The target was a eukaryotic cyanate hydratase.

Target sequence: MLSQLPRAAIRLLPRRQPNLHCYRYHSKPTSLTAQAGRVHRVLSAKADSNLTYDDLATCLGVTNTYAAQLLLGQAKLTPETAKKLRAALPAVSDDDLEDMQNSFPMRSYDDEILKEPHVYRTYEAITHYGEAMKAIINEQCGDGIMSAIDFYCDVGTSIGKHGEKRVVITFNGKFLPFIEQKAEDNGAMSPRD

Starting minibinder sequence: SKEEKAKKAAEKEIKEALADLEALKEALKNSSEEDQKIVSAAEAIIALKYYNLLIRYFTRFKR

Every structure here was modelled, and every statement about binding is a prediction drawn from those models rather than a measurement.

The first mutant changed the binder's aspartate 20 to glutamate and phenylalanine 58 to glutamate, and was predicted to impair binding. Asp20 had rested against target Ala8, and Phe58 against target His40, Leu43, Ser44 and Ala47. The mutant could not be placed reliably, plausibly because a charge had replaced a broad nonpolar contact, although the substitutions were not tested separately.

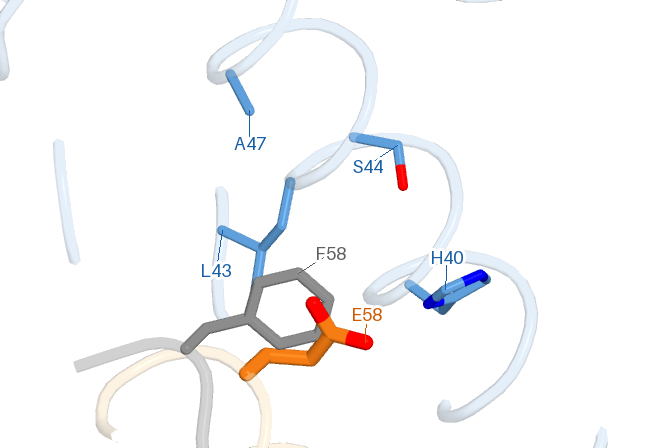
Phenylalanine 58 to glutamate, with the old side chain in gray, the new one in orange, and target His40, Leu43, Ser44 and Ala47 in blue. Dashes in these pictures mark polar contacts in a single prediction; the discussion ignores those that don't recur across predictions.

Changing alanine 27 to glutamate alone reduced predicted binding. The alanine had touched target Pro6, and the mutant had no dependable binding mode. A small methyl group probably suited the proline ring better than a long, charged side chain.

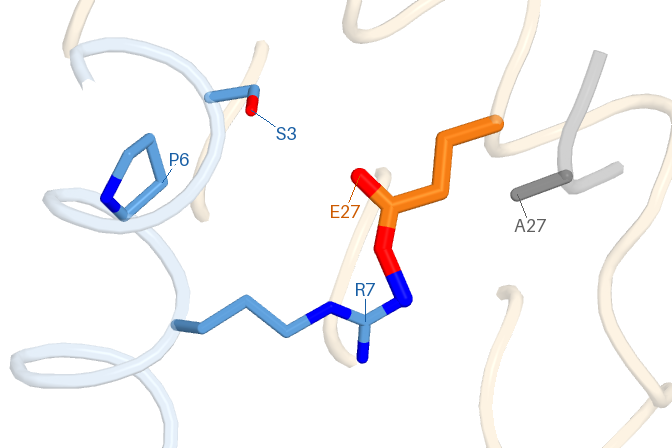
Alanine 27 to glutamate, beside target Ser3, Pro6 and Arg7.

For aspartate 20 to tyrosine, alanine 44 to leucine and isoleucine 46 to arginine together, the predicted effect was negative. The original residues had met target Ala8, Tyr23 and Leu12, respectively, and the new contacts were uncertain. Putting a charged arginine against the hydrophobic Leu12 was one possible cause.

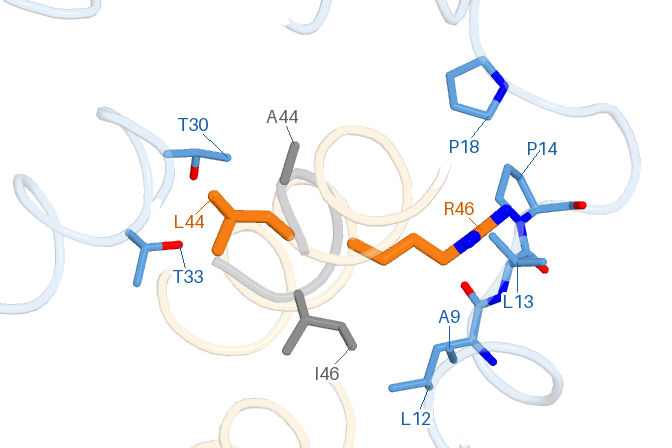
Isoleucine 46 to arginine and alanine 44 to leucine, overlaid on the parent's pose near target Ala9, Leu12, Leu13 and Thr33.

A mutant carrying glutamate 43 to tyrosine and leucine 53 to phenylalanine was expected to be a weaker binder. Glu43 had formed a hydrogen bond with target Thr33, whereas Leu53 had no consistent partner. No convincing complex emerged, perhaps because the bulky tyrosine could not reproduce that bond. The starting design remained the parent sequence.

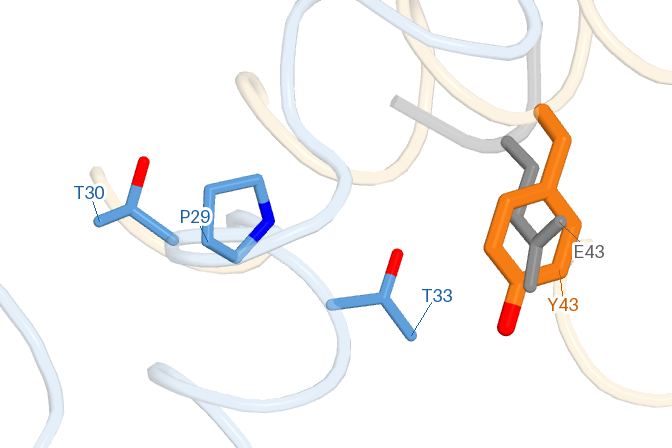
Glutamate 43 to tyrosine, with target Pro29, Thr30 and Thr33.

The single substitution of lysine 62 to tyrosine was predicted to improve binding greatly. In the loop after the binder's second helix, the lysine had made no lasting contact, but the tyrosine lay against target Ala47. The binder also shifted, bringing its Ser40 and Glu43 against target Pro29. The aromatic ring probably extended the nonpolar patch formed by binder Phe58. This mutant became the parent sequence.

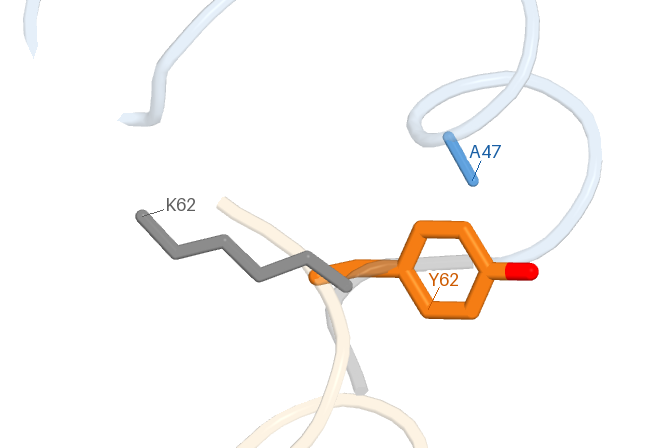
Lysine 62 to tyrosine, next to target Ala47.

With isoleucine 14 to glutamate and isoleucine 55 to glutamate, predicted binding was sharply reduced. Ile14 had only grazed target His40, while Ile55 had sat against target Leu72. The mutant's position was unresolved. A carboxylate would be costly to bury against leucine, and the change at binder position 14 may also have disturbed the fold.

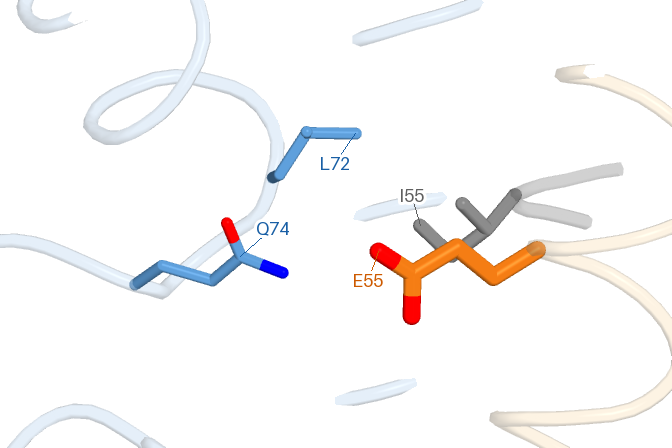
Isoleucine 55 to glutamate, superimposed on the parent's pose beside target Leu72 and Gln74.

Changing leucine 48 to phenylalanine had a negative predicted effect. The leucine had lacked a steady partner, and the new ring reached target Tyr109 and Asp110. As the binder moved, its Asp20 met target Ala8 and its Ile45 met target Leu12. However, binder Tyr50 lost its packing against target His40, and binder Asn52 lost its hydrogen bond to target Asp110. The added contacts apparently did not repay those they displaced, and Leu48 was kept.

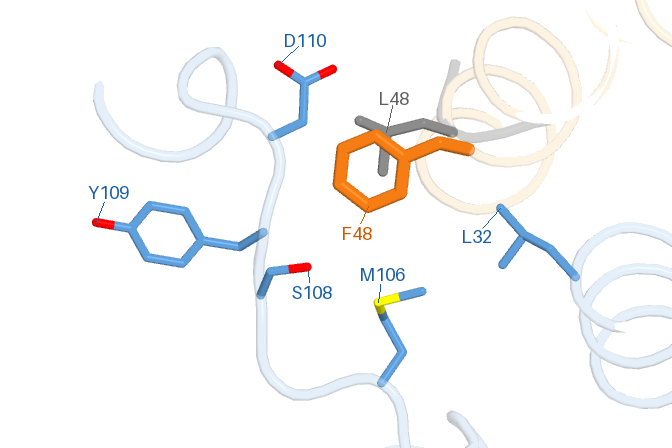
Leucine 48 to phenylalanine, among target Leu32, Met106, Tyr109 and Asp110.

The next mutant combined aspartate 20 to serine, alanine 42 to valine and alanine 44 to tyrosine, and predicted binding was improved. In an adjusted pose, Ser20 touched target Ala9, where the parent's aspartate had no stable contact. Ala42 had met target Ala9, but Val42 reached target Leu5, Leu13 and Leu20. Ala44 had merely brushed target Leu32, whereas Tyr44 lay against target Tyr23, His26 and Leu32. The larger side chains probably covered this mostly hydrophobic surface more fully, though no single substitution could be credited. All three entered the parent sequence.

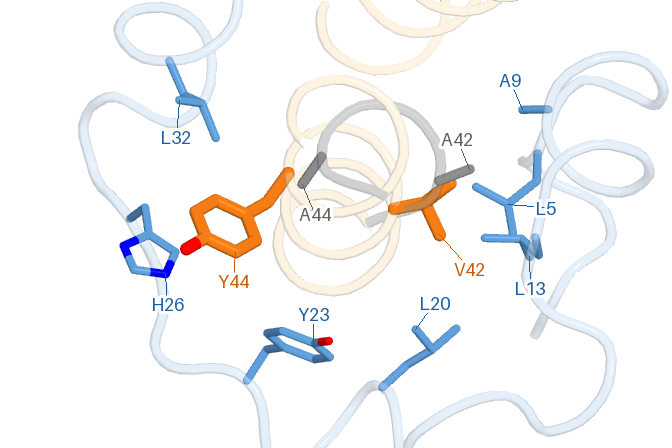
Alanine 44 to tyrosine and alanine 42 to valine, with target Leu5, Leu13, Leu20, Tyr23, His26 and Leu32.

Pairing alanine 23 to glutamate with alanine 27 to glutamate was predicted to impair binding severely. Ala23 had rested on target Pro6, and Ala27 had lightly touched target Gln4 and Pro6. No trustworthy pose was found. Glu27 was the likelier cause, since it had already been unfavorable alone, and two acids one helical turn apart may also have repelled each other.

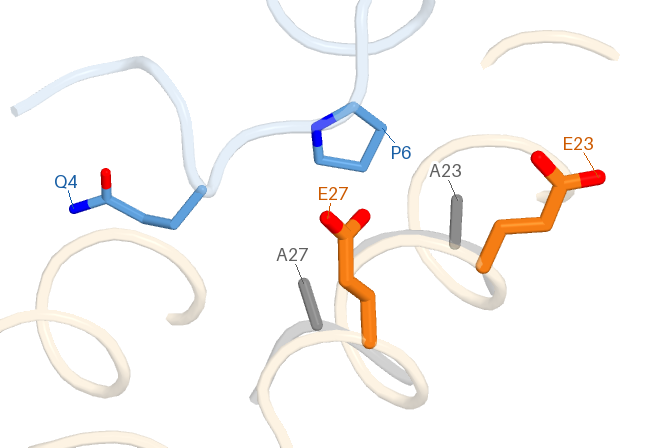
Alanine 23 to glutamate and alanine 27 to glutamate, laid onto the parent's pose near target Gln4 and Pro6.

Isoleucine 45 to valine, isoleucine 46 to alanine and tyrosine 62 to histidine gave what was expected to be a much weaker binder. Ile45 had contacted target Leu13, Pro18 and Tyr23, Ile46 had met target Leu12, and Tyr62 had covered target Ala47. Each substitution removed nonpolar surface, which may explain why the model could not settle on a complex.

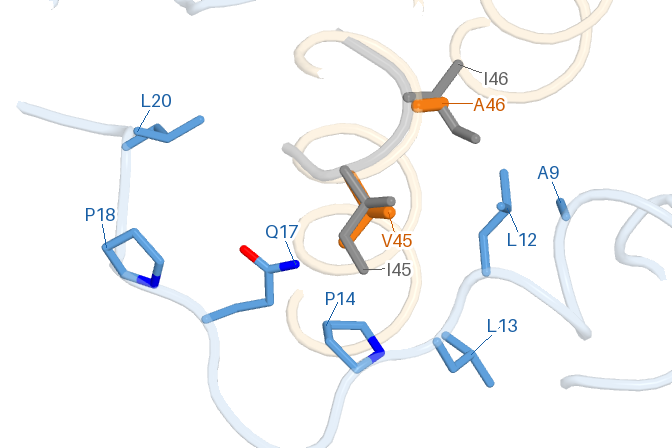
Isoleucine 45 to valine and isoleucine 46 to alanine, facing target Leu12, Leu13, Pro14 and Pro18.

The predicted effect of isoleucine 46 to glutamate with tyrosine 62 to glycine was strongly negative. The side chains that had met target Leu12 and Ala47 were gone, and the binder's placement became uncertain. Either the charge beside a leucine or the loss of the aromatic ring could have been responsible.

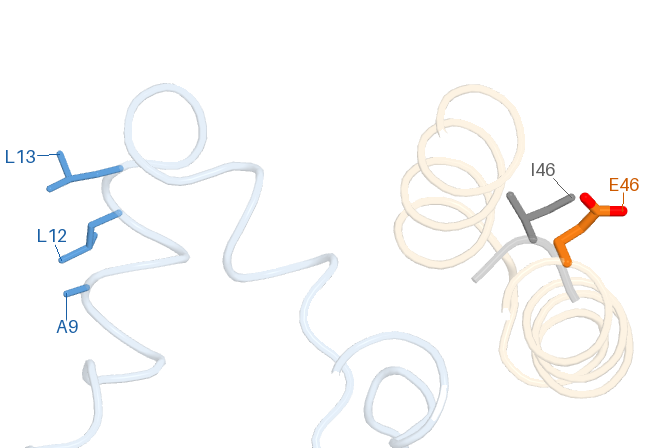
Isoleucine 46 to glutamate, near target Ala9, Leu12 and Leu13.

Combining glutamate 43 to tyrosine with phenylalanine 58 to aspartate greatly reduced predicted binding. Glu43 had touched target Pro29 and hydrogen-bonded to target Thr33, while Phe58 had lain along the target helix from His40 to Ala47. The new interface could not be modelled with confidence. As in earlier mutants, tyrosine at binder position 43 and an acid at 58 both seemed poor fits, but neither was isolated.

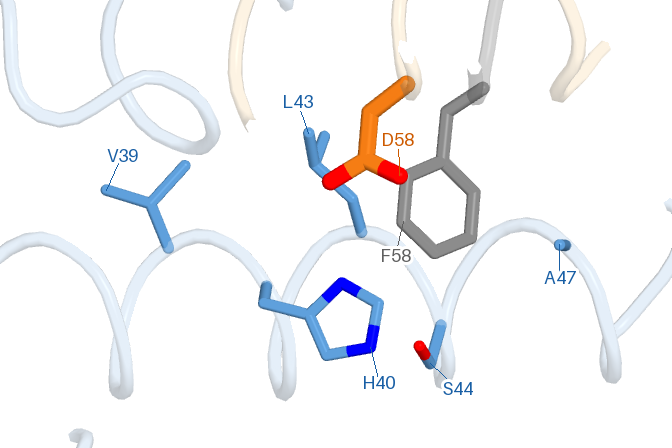
Phenylalanine 58 to aspartate, against target His40, Leu43, Ser44 and Ala47.

A mutant with alanine 10 to leucine and alanine 23 to glutamate was expected to be a stronger binder. Binder position 10 had no regular target contact before or after, and Glu23 rested on target Pro6 as the alanine had, so the contacts did not explain the gain. The result did support the idea that Glu27 was the main problem in the earlier glutamate pair. Both substitutions were carried into the parent sequence.

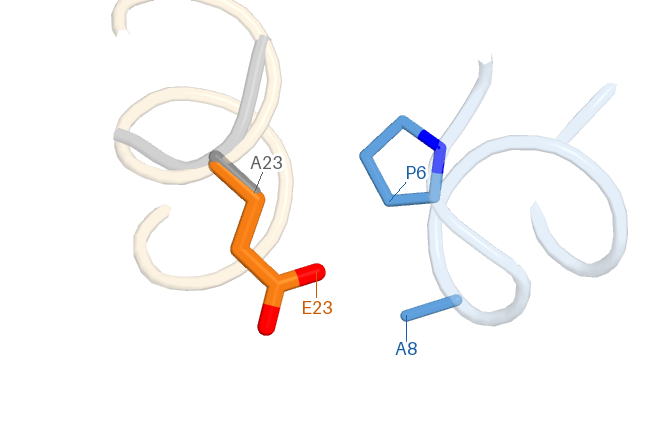
Alanine 23 to glutamate, beside target Pro6 and Ala8.

Together, glutamate 23 to arginine, serine 31 to arginine and arginine 63 to histidine were predicted to impair binding greatly. Arg23 lost contact with target Pro6, and binder position 31 still had no steady partner. The backbone of Arg63 had hydrogen-bonded to target Lys46, which His63 scarcely reached. The pose changed, and although binder Asn52 gained packing against target Asp110, binder Ser20 lost its hydrogen bond to the backbone of target Ala9, and binder Leu24 left target Pro6 and Ala9. This suggested that the first helix had loosened its hold.

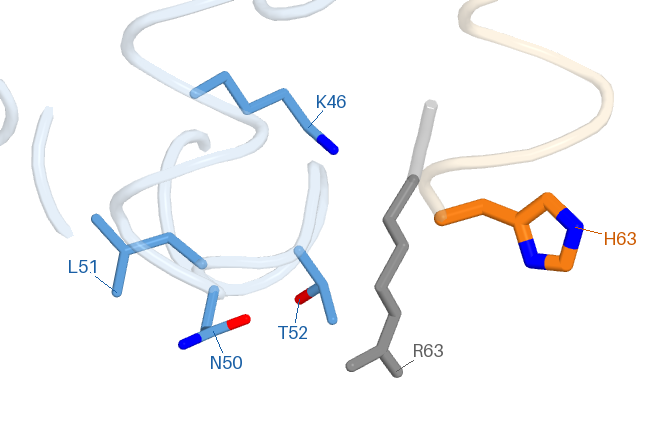
Arginine 63 to histidine, with target Lys46, Asn50, Leu51 and Thr52.

For leucine 18 to tyrosine, isoleucine 45 to tryptophan and tyrosine 51 to tryptophan, the predicted effect was strongly negative. Leu18 had made no persistent contact, but Ile45 had nestled among target Leu13, Pro18 and Tyr23. Tyr51 had touched target Ala36 and Val39 while hydrogen-bonding to target Gln74 and the backbone of target Leu72. The mutant lacked a credible pose. Tryptophan may have been too large at either site, and it has no hydroxyl to replace that of Tyr51.

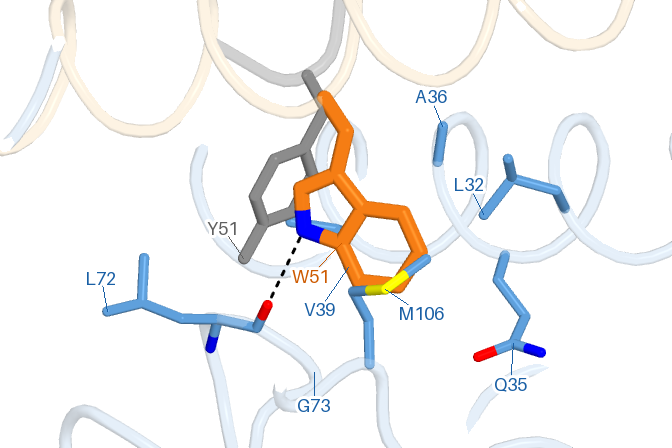
Tyrosine 51 to tryptophan, surrounded by target Leu32, Ala36, Val39 and Leu72.

After leucine 21 to isoleucine, alanine 27 to glutamate and leucine 54 to methionine, predicted binding fell steeply. Leu21 had met target Thr33, Leu54 had met target His40, and Ala27 had just brushed target Gln4. No new contacts could be assigned reliably. Glu27 was again the suspect, although the two conservative substitutions could also have upset the fit.

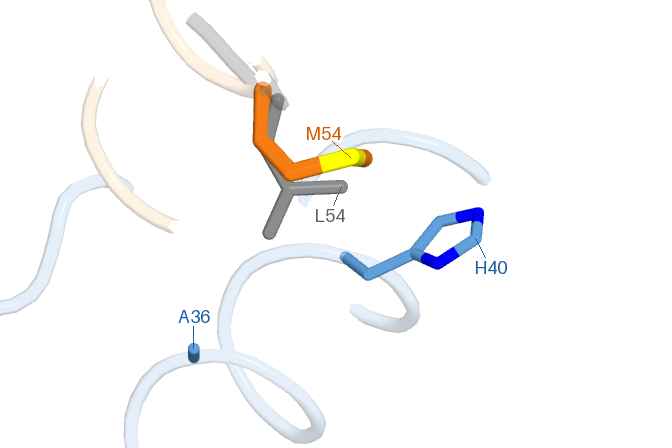
Leucine 54 to methionine, next to target Ala36 and His40.

The mutant bearing isoleucine 14 to threonine, alanine 41 to aspartate and tyrosine 50 to serine was expected to be a far weaker binder. Ile14 had made only glancing contact with target His40, and Ala41 had sat against target Tyr23. Tyr50 had covered target Ala36, Gly37 and His40, and hydrogen-bonded to that histidine. No clear bound arrangement remained, possibly because serine was too short to span the gap and aspartate was poorly suited to an aromatic neighbor.

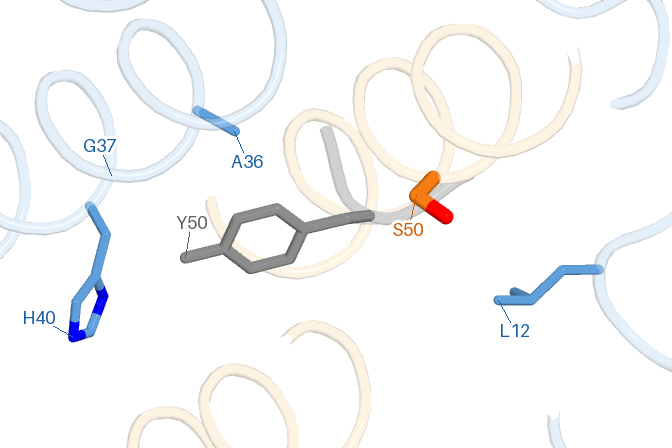
Tyrosine 50 to serine, with target Leu12, Ala36, Gly37 and His40.

The best design overall carried alanine 10 to leucine, aspartate 20 to serine, alanine 23 to glutamate, alanine 42 to valine, alanine 44 to tyrosine and lysine 62 to tyrosine. Its interface was modelled with confidence, and its predicted binding was greatly improved over the start.

Final sequence: SKEEKAKKALEKEIKEALASLEELKEALKNSSEEDQKIVSAVEYIIALKYYNLLIRYFTRFYR

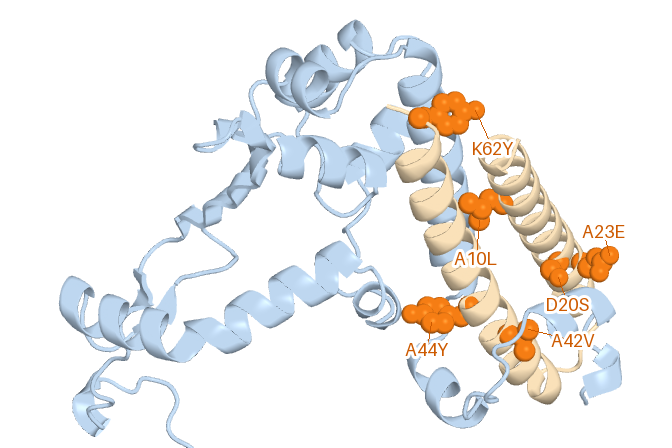
The whole final complex, with the target in pale blue, the binder in pale orange and the side chains that differ from the start as orange spheres.

The predictions favored a binder whose second helix offered a long nonpolar face: Val42, Ile45 and Ile46 against the target's leucine-rich N-terminal region, Tyr44 against target Tyr23 and Leu32, and Ile55 against target Leu72. Along the target helix from Ala36 to Ala47, they favored aromatic rings at binder positions 50, 51, 58 and 62, with Tyr62 giving the clearest individual gain. Hydrogen bonds from binder Ser20, Glu43, Tyr50, Tyr51, Asn52 and the Arg63 backbone complemented this packing, while the first helix stayed close to target Pro6 and Ala9.

Single substitutions argued against glutamate at binder position 27 and phenylalanine at 48. Less directly, the combined mutants argued against charges at 41, 46, 55 and 58, tyrosine at 43, tryptophan at 45 or 51, and smaller side chains at 46, 50 or 62.